# Reshaping a nanobody against methyltransferase H

Our starting design is a nanobody that lies across strands and neighbouring loops of bacterial ribosomal RNA large subunit methyltransferase H. Every structure and outcome here is computed, with nothing measured at the bench.

Target: MKIKIISVGKAKNKHIIHMSNDYKNRIKHYTKLEEVVLKSGTNQFENEKILAHLKNDTGLVFALSEDGLSFGSNDFAKMISRVTDQISFIIGGPEGIGSEVKENCNQVIALSSMTFTHEMAQLFLLEQIYRAFTILQNKKYHK

Starting nanobody: EVQLVESGGGLVQAGGSLRLSCVASGIDISDHAMAWYRQPPGNERDWVATIFDTRARYADSVKGRFTVSRDNAKNTLYLQMNSLEPEDTATYYCWDFFSGIWGQGTLVTVSS

The predicted pose of the binder on its target:
């Protein structure tokens, strides 16, 4: 199984970068993790770059958006465990993901009904992916 | 046990249409992510389309010509293929992302 994270723009906050790298290293113990960082720009430019990247993505593609389906951590772990090949997660820039991108995804999911910055959304996604593997391995991290 | 059985393949002239079926047993396709792949003679399997819930994604080579759908009551996945071209000649397979099971395939031959 391979997890791919497609994000717009580099993280700037040193503390978020450090925490994200820690979770990435932990996740790589369980599965292959690929990262694609797309250039930031206007919302239209960003959405066009995301769509261009998706043209030949053969995996299951989920977009992160606050208006998406909410999952508890156990349900998220079940979803990840069911995928036998590749799952891709899309995190937009500060203005979010446009409807054309969402129409080219297999699901739109929300980490919470609350709004987060894209850097925080990436960190939270990484934490939830790591948490999902600890649930599947029956580790004490998830309570 | 999980089984996927494709049907509906055959010989068709360029510009024609076919509808492929994939009947599933041992799973409920309504909550599965499903895909169509194709293997042209002498080549590797190529991704055609994926459906999950109400959303579908297509390879560029088939966009606008092919439509994936499903009938949950019949536990059946469909691939409607229109405006067929000789390049669409392949064995077509359905795939379940969650079980990792392939069907045995159905041959489509498009003559010019």
């Amino acid at each position: 199984m391979k997890i791919k994270i497609i994000s717009v723009g580099k993280a700037k906050n040193k503390h978020i970068i450090h925490m994200s790298n820690d979770y990435k290293n932990r996740i790589k113990h369980y599965t292959k993790l690929e990262e694609v960082v797309l250039k930031s720009g206007t919302n239209q430019f960003e959405n066009e770059k995301i769509l261009a990247h998706l043209k030949n993505d053969t995996g299951l593609v989920f977009a992160l958006s606050e208006d998406g389906l909410s999952f508890g951590s156990n349900d998220f772990a079940k979803m990840i465990s069911r995928v036998t090949d590749q799952i891709s997660f899309i995190i937009g820039g500060p203005e979010g993901i446009g409807s054309e991108v969402k129409e080219n995804c297999n699901q739109v999911i929300a980490l919470s009904s609350m709004t987060f910055t894209h850097e925080m959304a990436q960190l939270f996604l990484l934490e939830q992916i790591y948490r999902a593997f600890t649930i599947l391995q029956n580790k004490k991290y998830h309570k | 046990e999980v089984q996927l059985v494709e049907s509906g393949g055959g010989l068709v002239q360029a510009g024609g249409s076919l509808r492929l079926s994939c009947v599933a047993s041992g799973i409920d396709i309504s909550d599965h992510a499903m895909a169509w792949y194709r293997q042209p003679p002498g080549n590797e399997r190529d991704w055609v389309a994926t459906i999950f819930d109400t959303r579908a994604r297509y390879a560029d080579s088939v966009k606008g010509r092919f439509t994936v759908s499903r009938d949950n009551a019949k536990n059946t996945l469909y691939l409607q293929m229109n405006s067929l071209e000789p390049e669409d000649t392949a064995t077509y397979y359905c795939w379940d992302f969650f079980s990792g099971i392939w069907g045995q395939g159905t041959l489509v031959t498009v003559s010019s």

I number each chain sequentially, without an antibody scheme. In the binder's CDR2, F52 rests against target L60 and F62, while R55 and R57 hydrogen-bond to the target's backbone. From CDR1, D31 forms a salt bridge with target R82. From CDR3, F97 and F98 lie against target L60 and R82, respectively. We compare each variant with the reference, the best design so far.

## D31W and R57N

This variant, modelled with the target, seems a much weaker binder. No reliable pose emerges. Tryptophan cannot keep the salt bridge to target R82, and asparagine probably falls short of the backbone that arginine reaches. Either could be responsible.

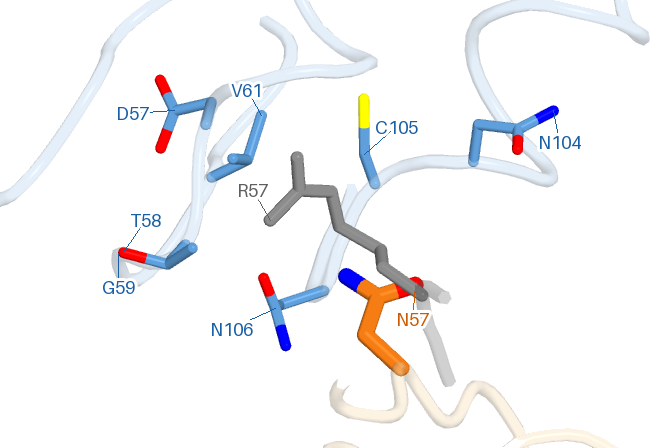
R57N near target D57, G59 and N104, with the old side chain gray, the new one orange and target residues blue. In every panel, a dashed line is a polar contact in that particular model; the description keeps to bonds found in a majority of the models.

## D31E and R55Y

The predicted verdict on this pair is sharply reduced binding. Glutamate keeps the charge but adds length, while tyrosine replaces an arginine bonded to the backbone of target K102. The new contacts are uncertain, and we cannot separate the mutations.

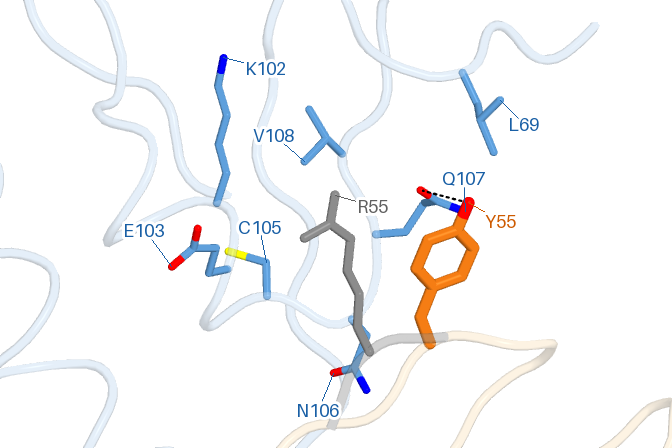
R55Y beside target K102, C105 and N106.

## F97V

F97V is predicted to make the binder far less sticky. The phenylalanine covers target G59 and L60, and the variant has no dependable placement. I suspect valine is too short to span that surface.

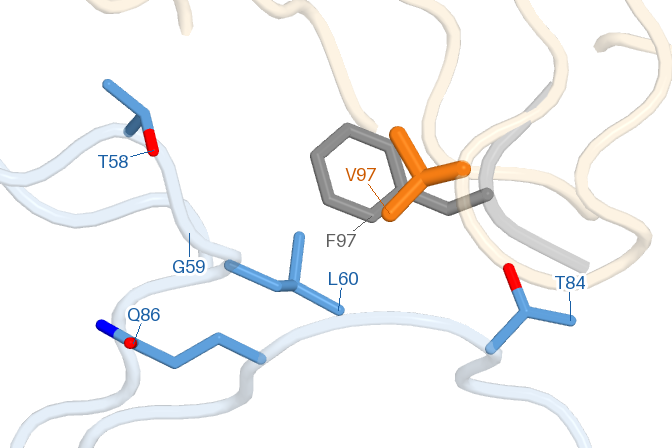
F97V on the reference pose, near target G59, L60 and T84.

## I51T and R57I

As I read the prediction, this pair is a large loss for binding. The pose becomes uncertain. Binder I51 only grazes target N106, whereas R57 bonds to the backbone of target L54, D57, G59 and N104, making R57I my suspect.

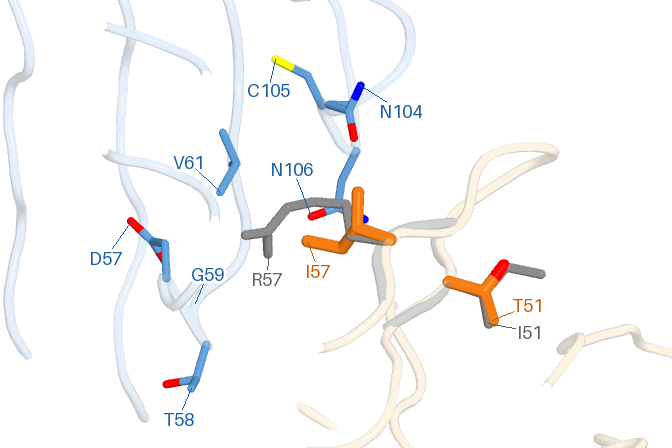
R57I and I51T on the reference pose, near target D57, N104 and N106.

## R55H and D96G

In the model, this variant appears to bind far more weakly. It finds no clear pose. Histidine may not reach target K102, and although binder D96 only brushes target T84, glycine could loosen CDR3.

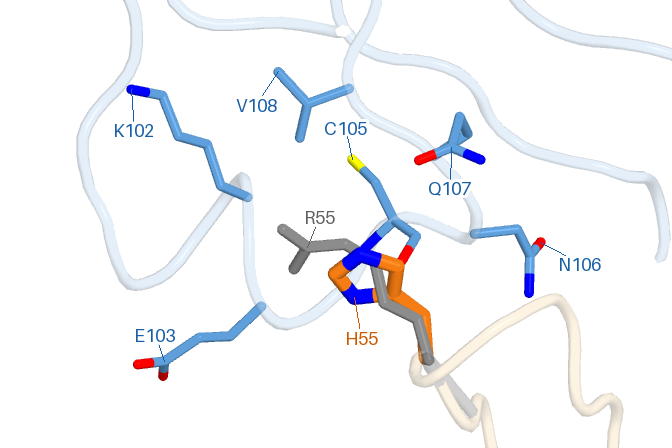
R55H on the reference pose, near target K102 and N106.

## R57Y

For R57Y alone, the computed verdict is greatly reduced binding. No convincing complex forms. Arginine can donate hydrogen bonds to several backbone carbonyls at once, which tyrosine's hydroxyl presumably cannot match.

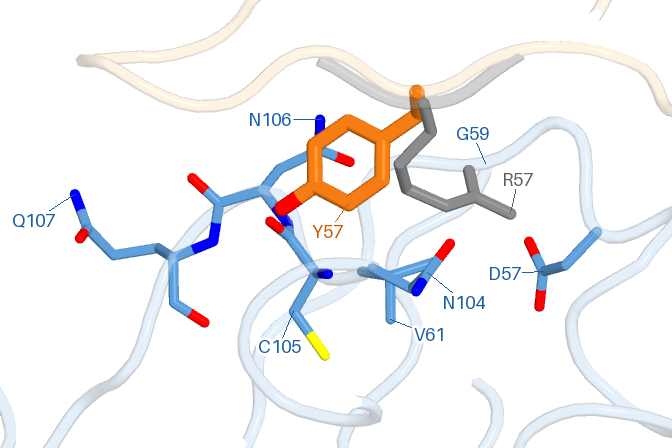
R57Y on the reference pose, near target D57, G59 and N104.

## D53H and R57Y

Together, these leave the modelled binder much less sticky. Its placement is again unresolved. Binder D53 hardly meets target Q107, and histidine there does not rescue R57Y.

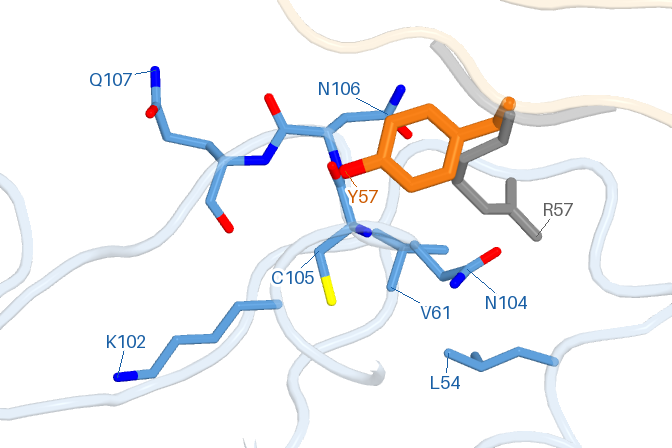
R57Y on the reference pose, near target L54, V61 and N104.

## R57I

The way I see it, R57I is a major predicted loss. Isoleucine's side chain offers the target backbone no hydrogen bonds, which may explain why no pose is trustworthy. This mutation alone could account for the result with I51T.

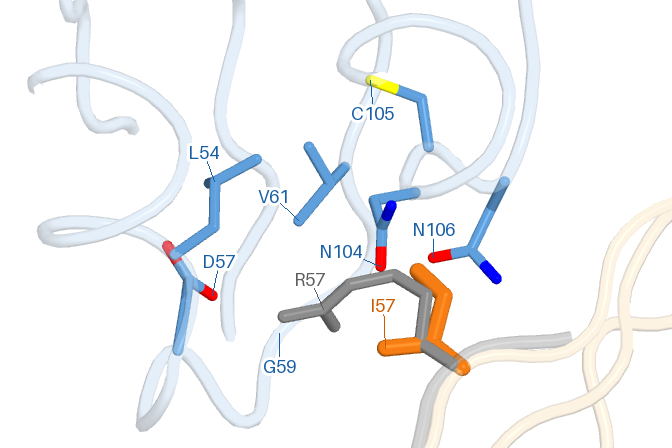
R57I on the reference pose, near target L54, D57 and G59.

## I51T

The I51T variant, modelled in the complex, seems about the same as a binder. Threonine grazes target N106 just as isoleucine does. Binder T50 gains hydrogen bonds to target T58 and N106, and binder R57 trades its bond to target N104 for a salt bridge with target D57. We keep the starting reference.

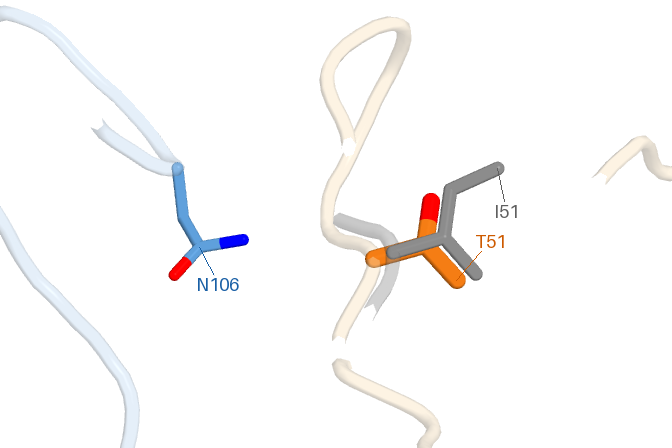
I51T beside target N106.

## A56T

The predicted verdict on A56T is improved binding. Alanine and threonine both only skim target E103, so the contacts do not explain the gain. We carry A56T forward in the new reference.

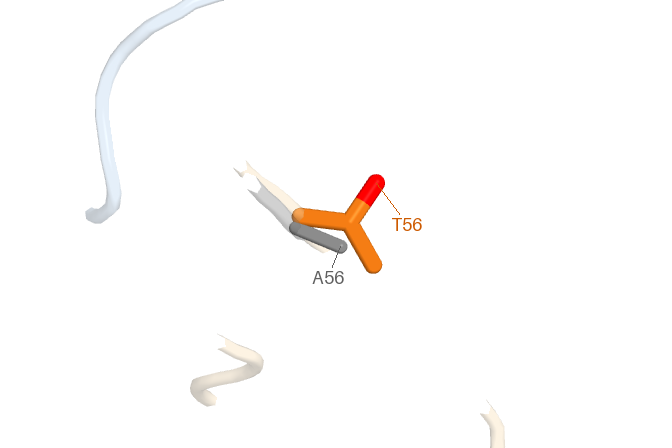
A56T, with no target residue close enough to draw.

## F98Y

F98Y is expected to render the binder far less sticky. The phenylalanine nestles against target L60, V83 and R82, while the tyrosine variant cannot be placed reliably. Perhaps this largely greasy spot has no room or partner for a hydroxyl.

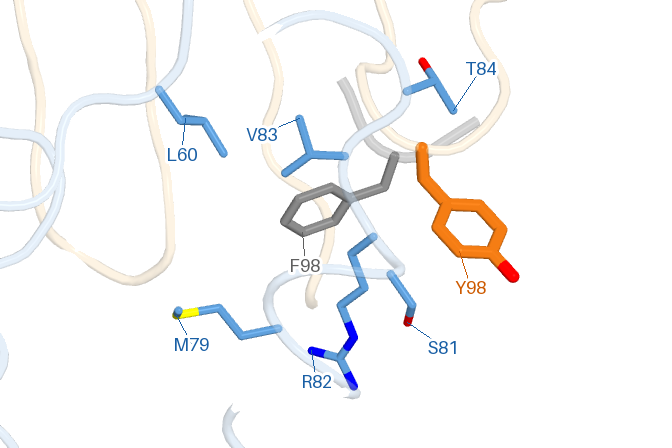
F98Y among target L60, R82 and V83.

## S30E and F97R

I see this pair as a large predicted gain for binding. Binder position 30 makes no lasting contact before or after. At 97, arginine gives up the ring's contact with target L60 and a backbone-to-backbone bond with T84, though its backbone still bonds to that residue. It adds a hydrogen bond to the backbone of target T58 and a salt bridge with D85, so length and positive charge seem to suit these loops.

Elsewhere, binder T50 and D53 gain bonds to target N106 and Q107, and binder A33 leaves target L60. Both mutations enter the reference, with credit unassigned.

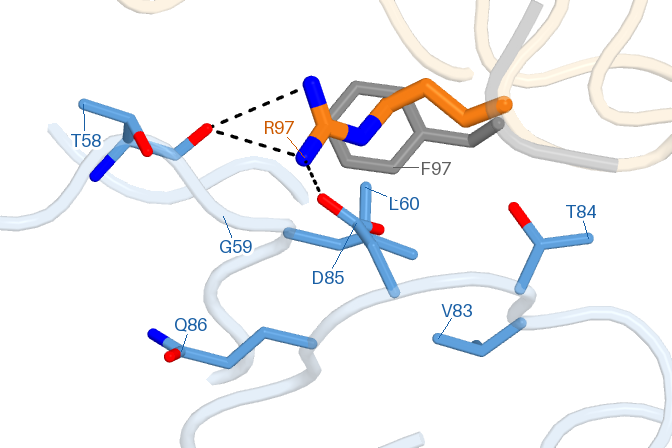
F97R among target T58, G59, T84 and D85.

## D31L

Modelled with the target, D31L looks like a much weaker binder. Either residue bonds to target R82 through its own backbone. Binder A33 regains target L60, but binder T50 and K63 lose bonds to target N106 and N104. Those losses may matter, as may removing a negative charge near the arginine.

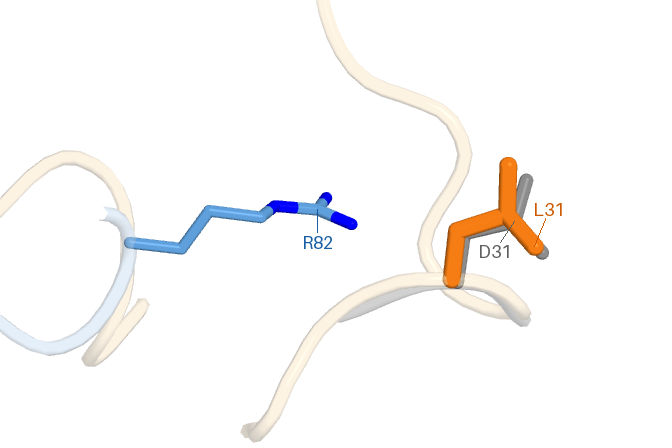
D31L beside target R82.

## D28T and R97F

The computed verdict here is strongly reduced binding. Binder position 28 has no stable contact either way. Phenylalanine recovers target L60 but forfeits the T58 bond and D85 salt bridge, and the bonds from binder T50 and D53 disappear. Since E30 remains, I infer that R97 drives the earlier gain, although D28T clouds the comparison.

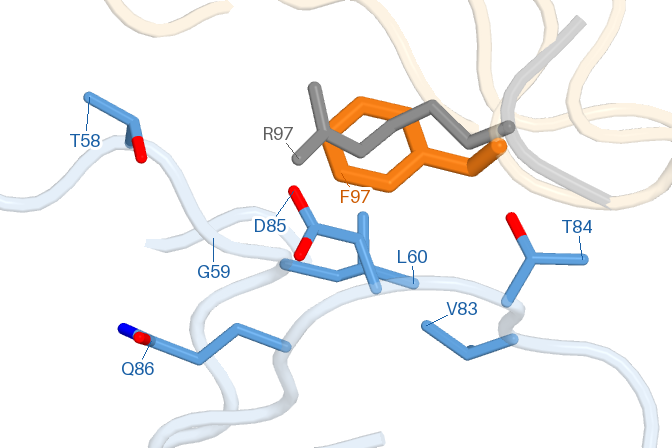
R97F among target T58, L60 and D85.

## R55K

R55K makes the binder less sticky in the prediction. Lysine still leans on target C105 and N106 but loses the backbone bond to K102. Positive charge alone is apparently not enough.

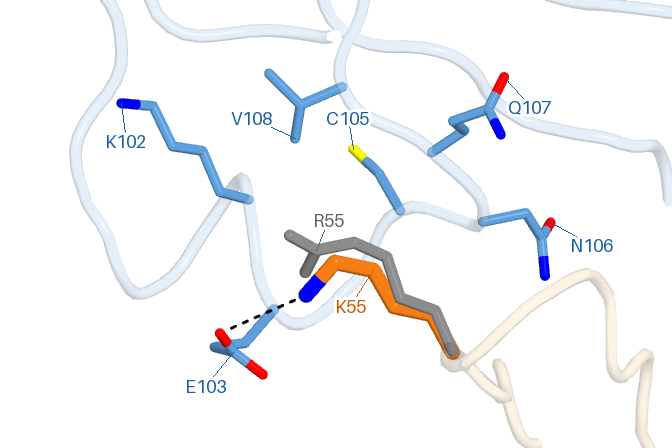
R55K beside target K102, C105 and N106.

## R55G

To my eye, R55G is a heavy loss for predicted binding. No clear pose survives. Glycine removes even the packing that lysine keeps, plausibly explaining the larger drop.

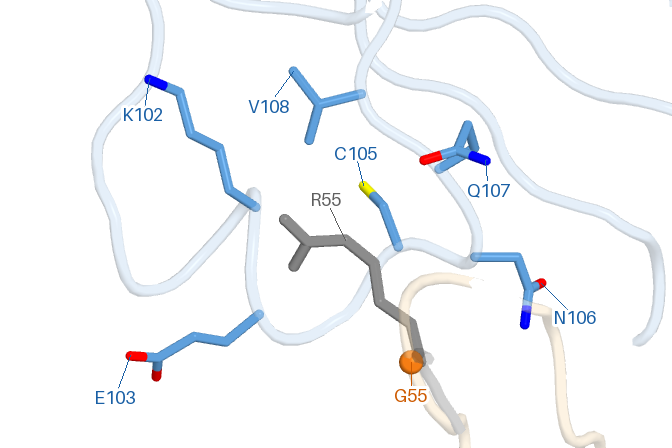
R55G on the reference pose, near target K102, C105 and N106.

## D31Y and F52W

This variant, as modelled, is seemingly a far weaker binder. Its contacts are unresolved. Binder F52 fits against target L60, F62 and M79, where tryptophan may be too bulky, but losing aspartate near target R82 could equally be responsible.

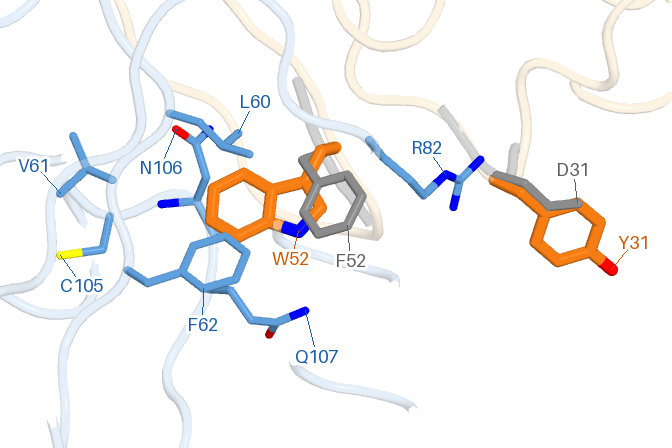
F52W and D31Y on the reference pose, near target L60, F62 and R82.

## T50R

The verdict on T50R is much lower predicted binding. Binder T50 bonds through its backbone to target N106, and the variant has no credible pose. A long arginine probably crowds this close approach.

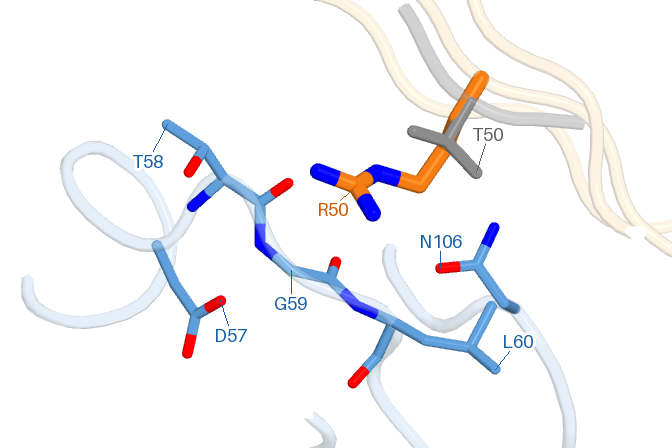
T50R on the reference pose, near target T58, L60 and N106.

## S30E, A56T and F97R together

The best design carries these mutations and is predicted to bind far better than the start, with a confidently modelled interface.

Final nanobody: EVQLVESGGGLVQAGGSLRLSCVASGIDIEDHAMAWYRQPPGNERDWVATIFDTRTRYADSVKGRFTVSRDNAKNTLYLQMNSLEPEDTATYYCWDRFSGIWGQGTLVTVSS

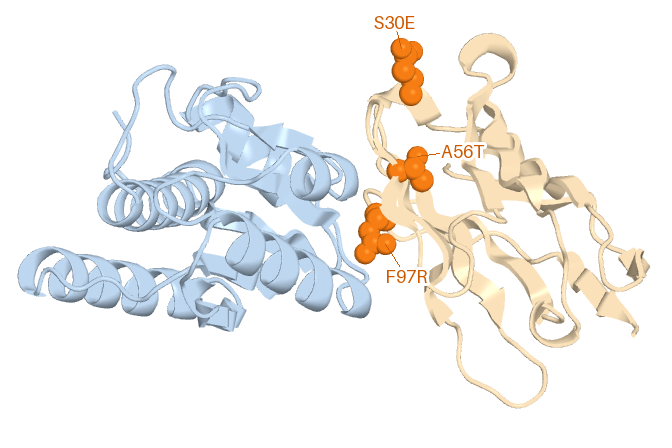
The final complex, with the target pale blue, the binder pale orange, and S30E, A56T and F97R as orange spheres.

So what does this target want? The predictions favor binder arginines at 55, 57 and probably 97, all hydrogen-bonding to target backbone, with R97 also pairing with target D85. They favor keeping binder F52 on the hydrophobic patch around target L60, and binder D31 and F98 beside target R82, although F52 is never mutated alone. Threonine is preferred at 56 for unclear reasons and tolerated at 51, while E30 has no demonstrated role.

On the binder, the predictions argue against replacing R55, even with lysine, or R57, and against leucine at 31, arginine at 50, valine at 97 and tyrosine at 98.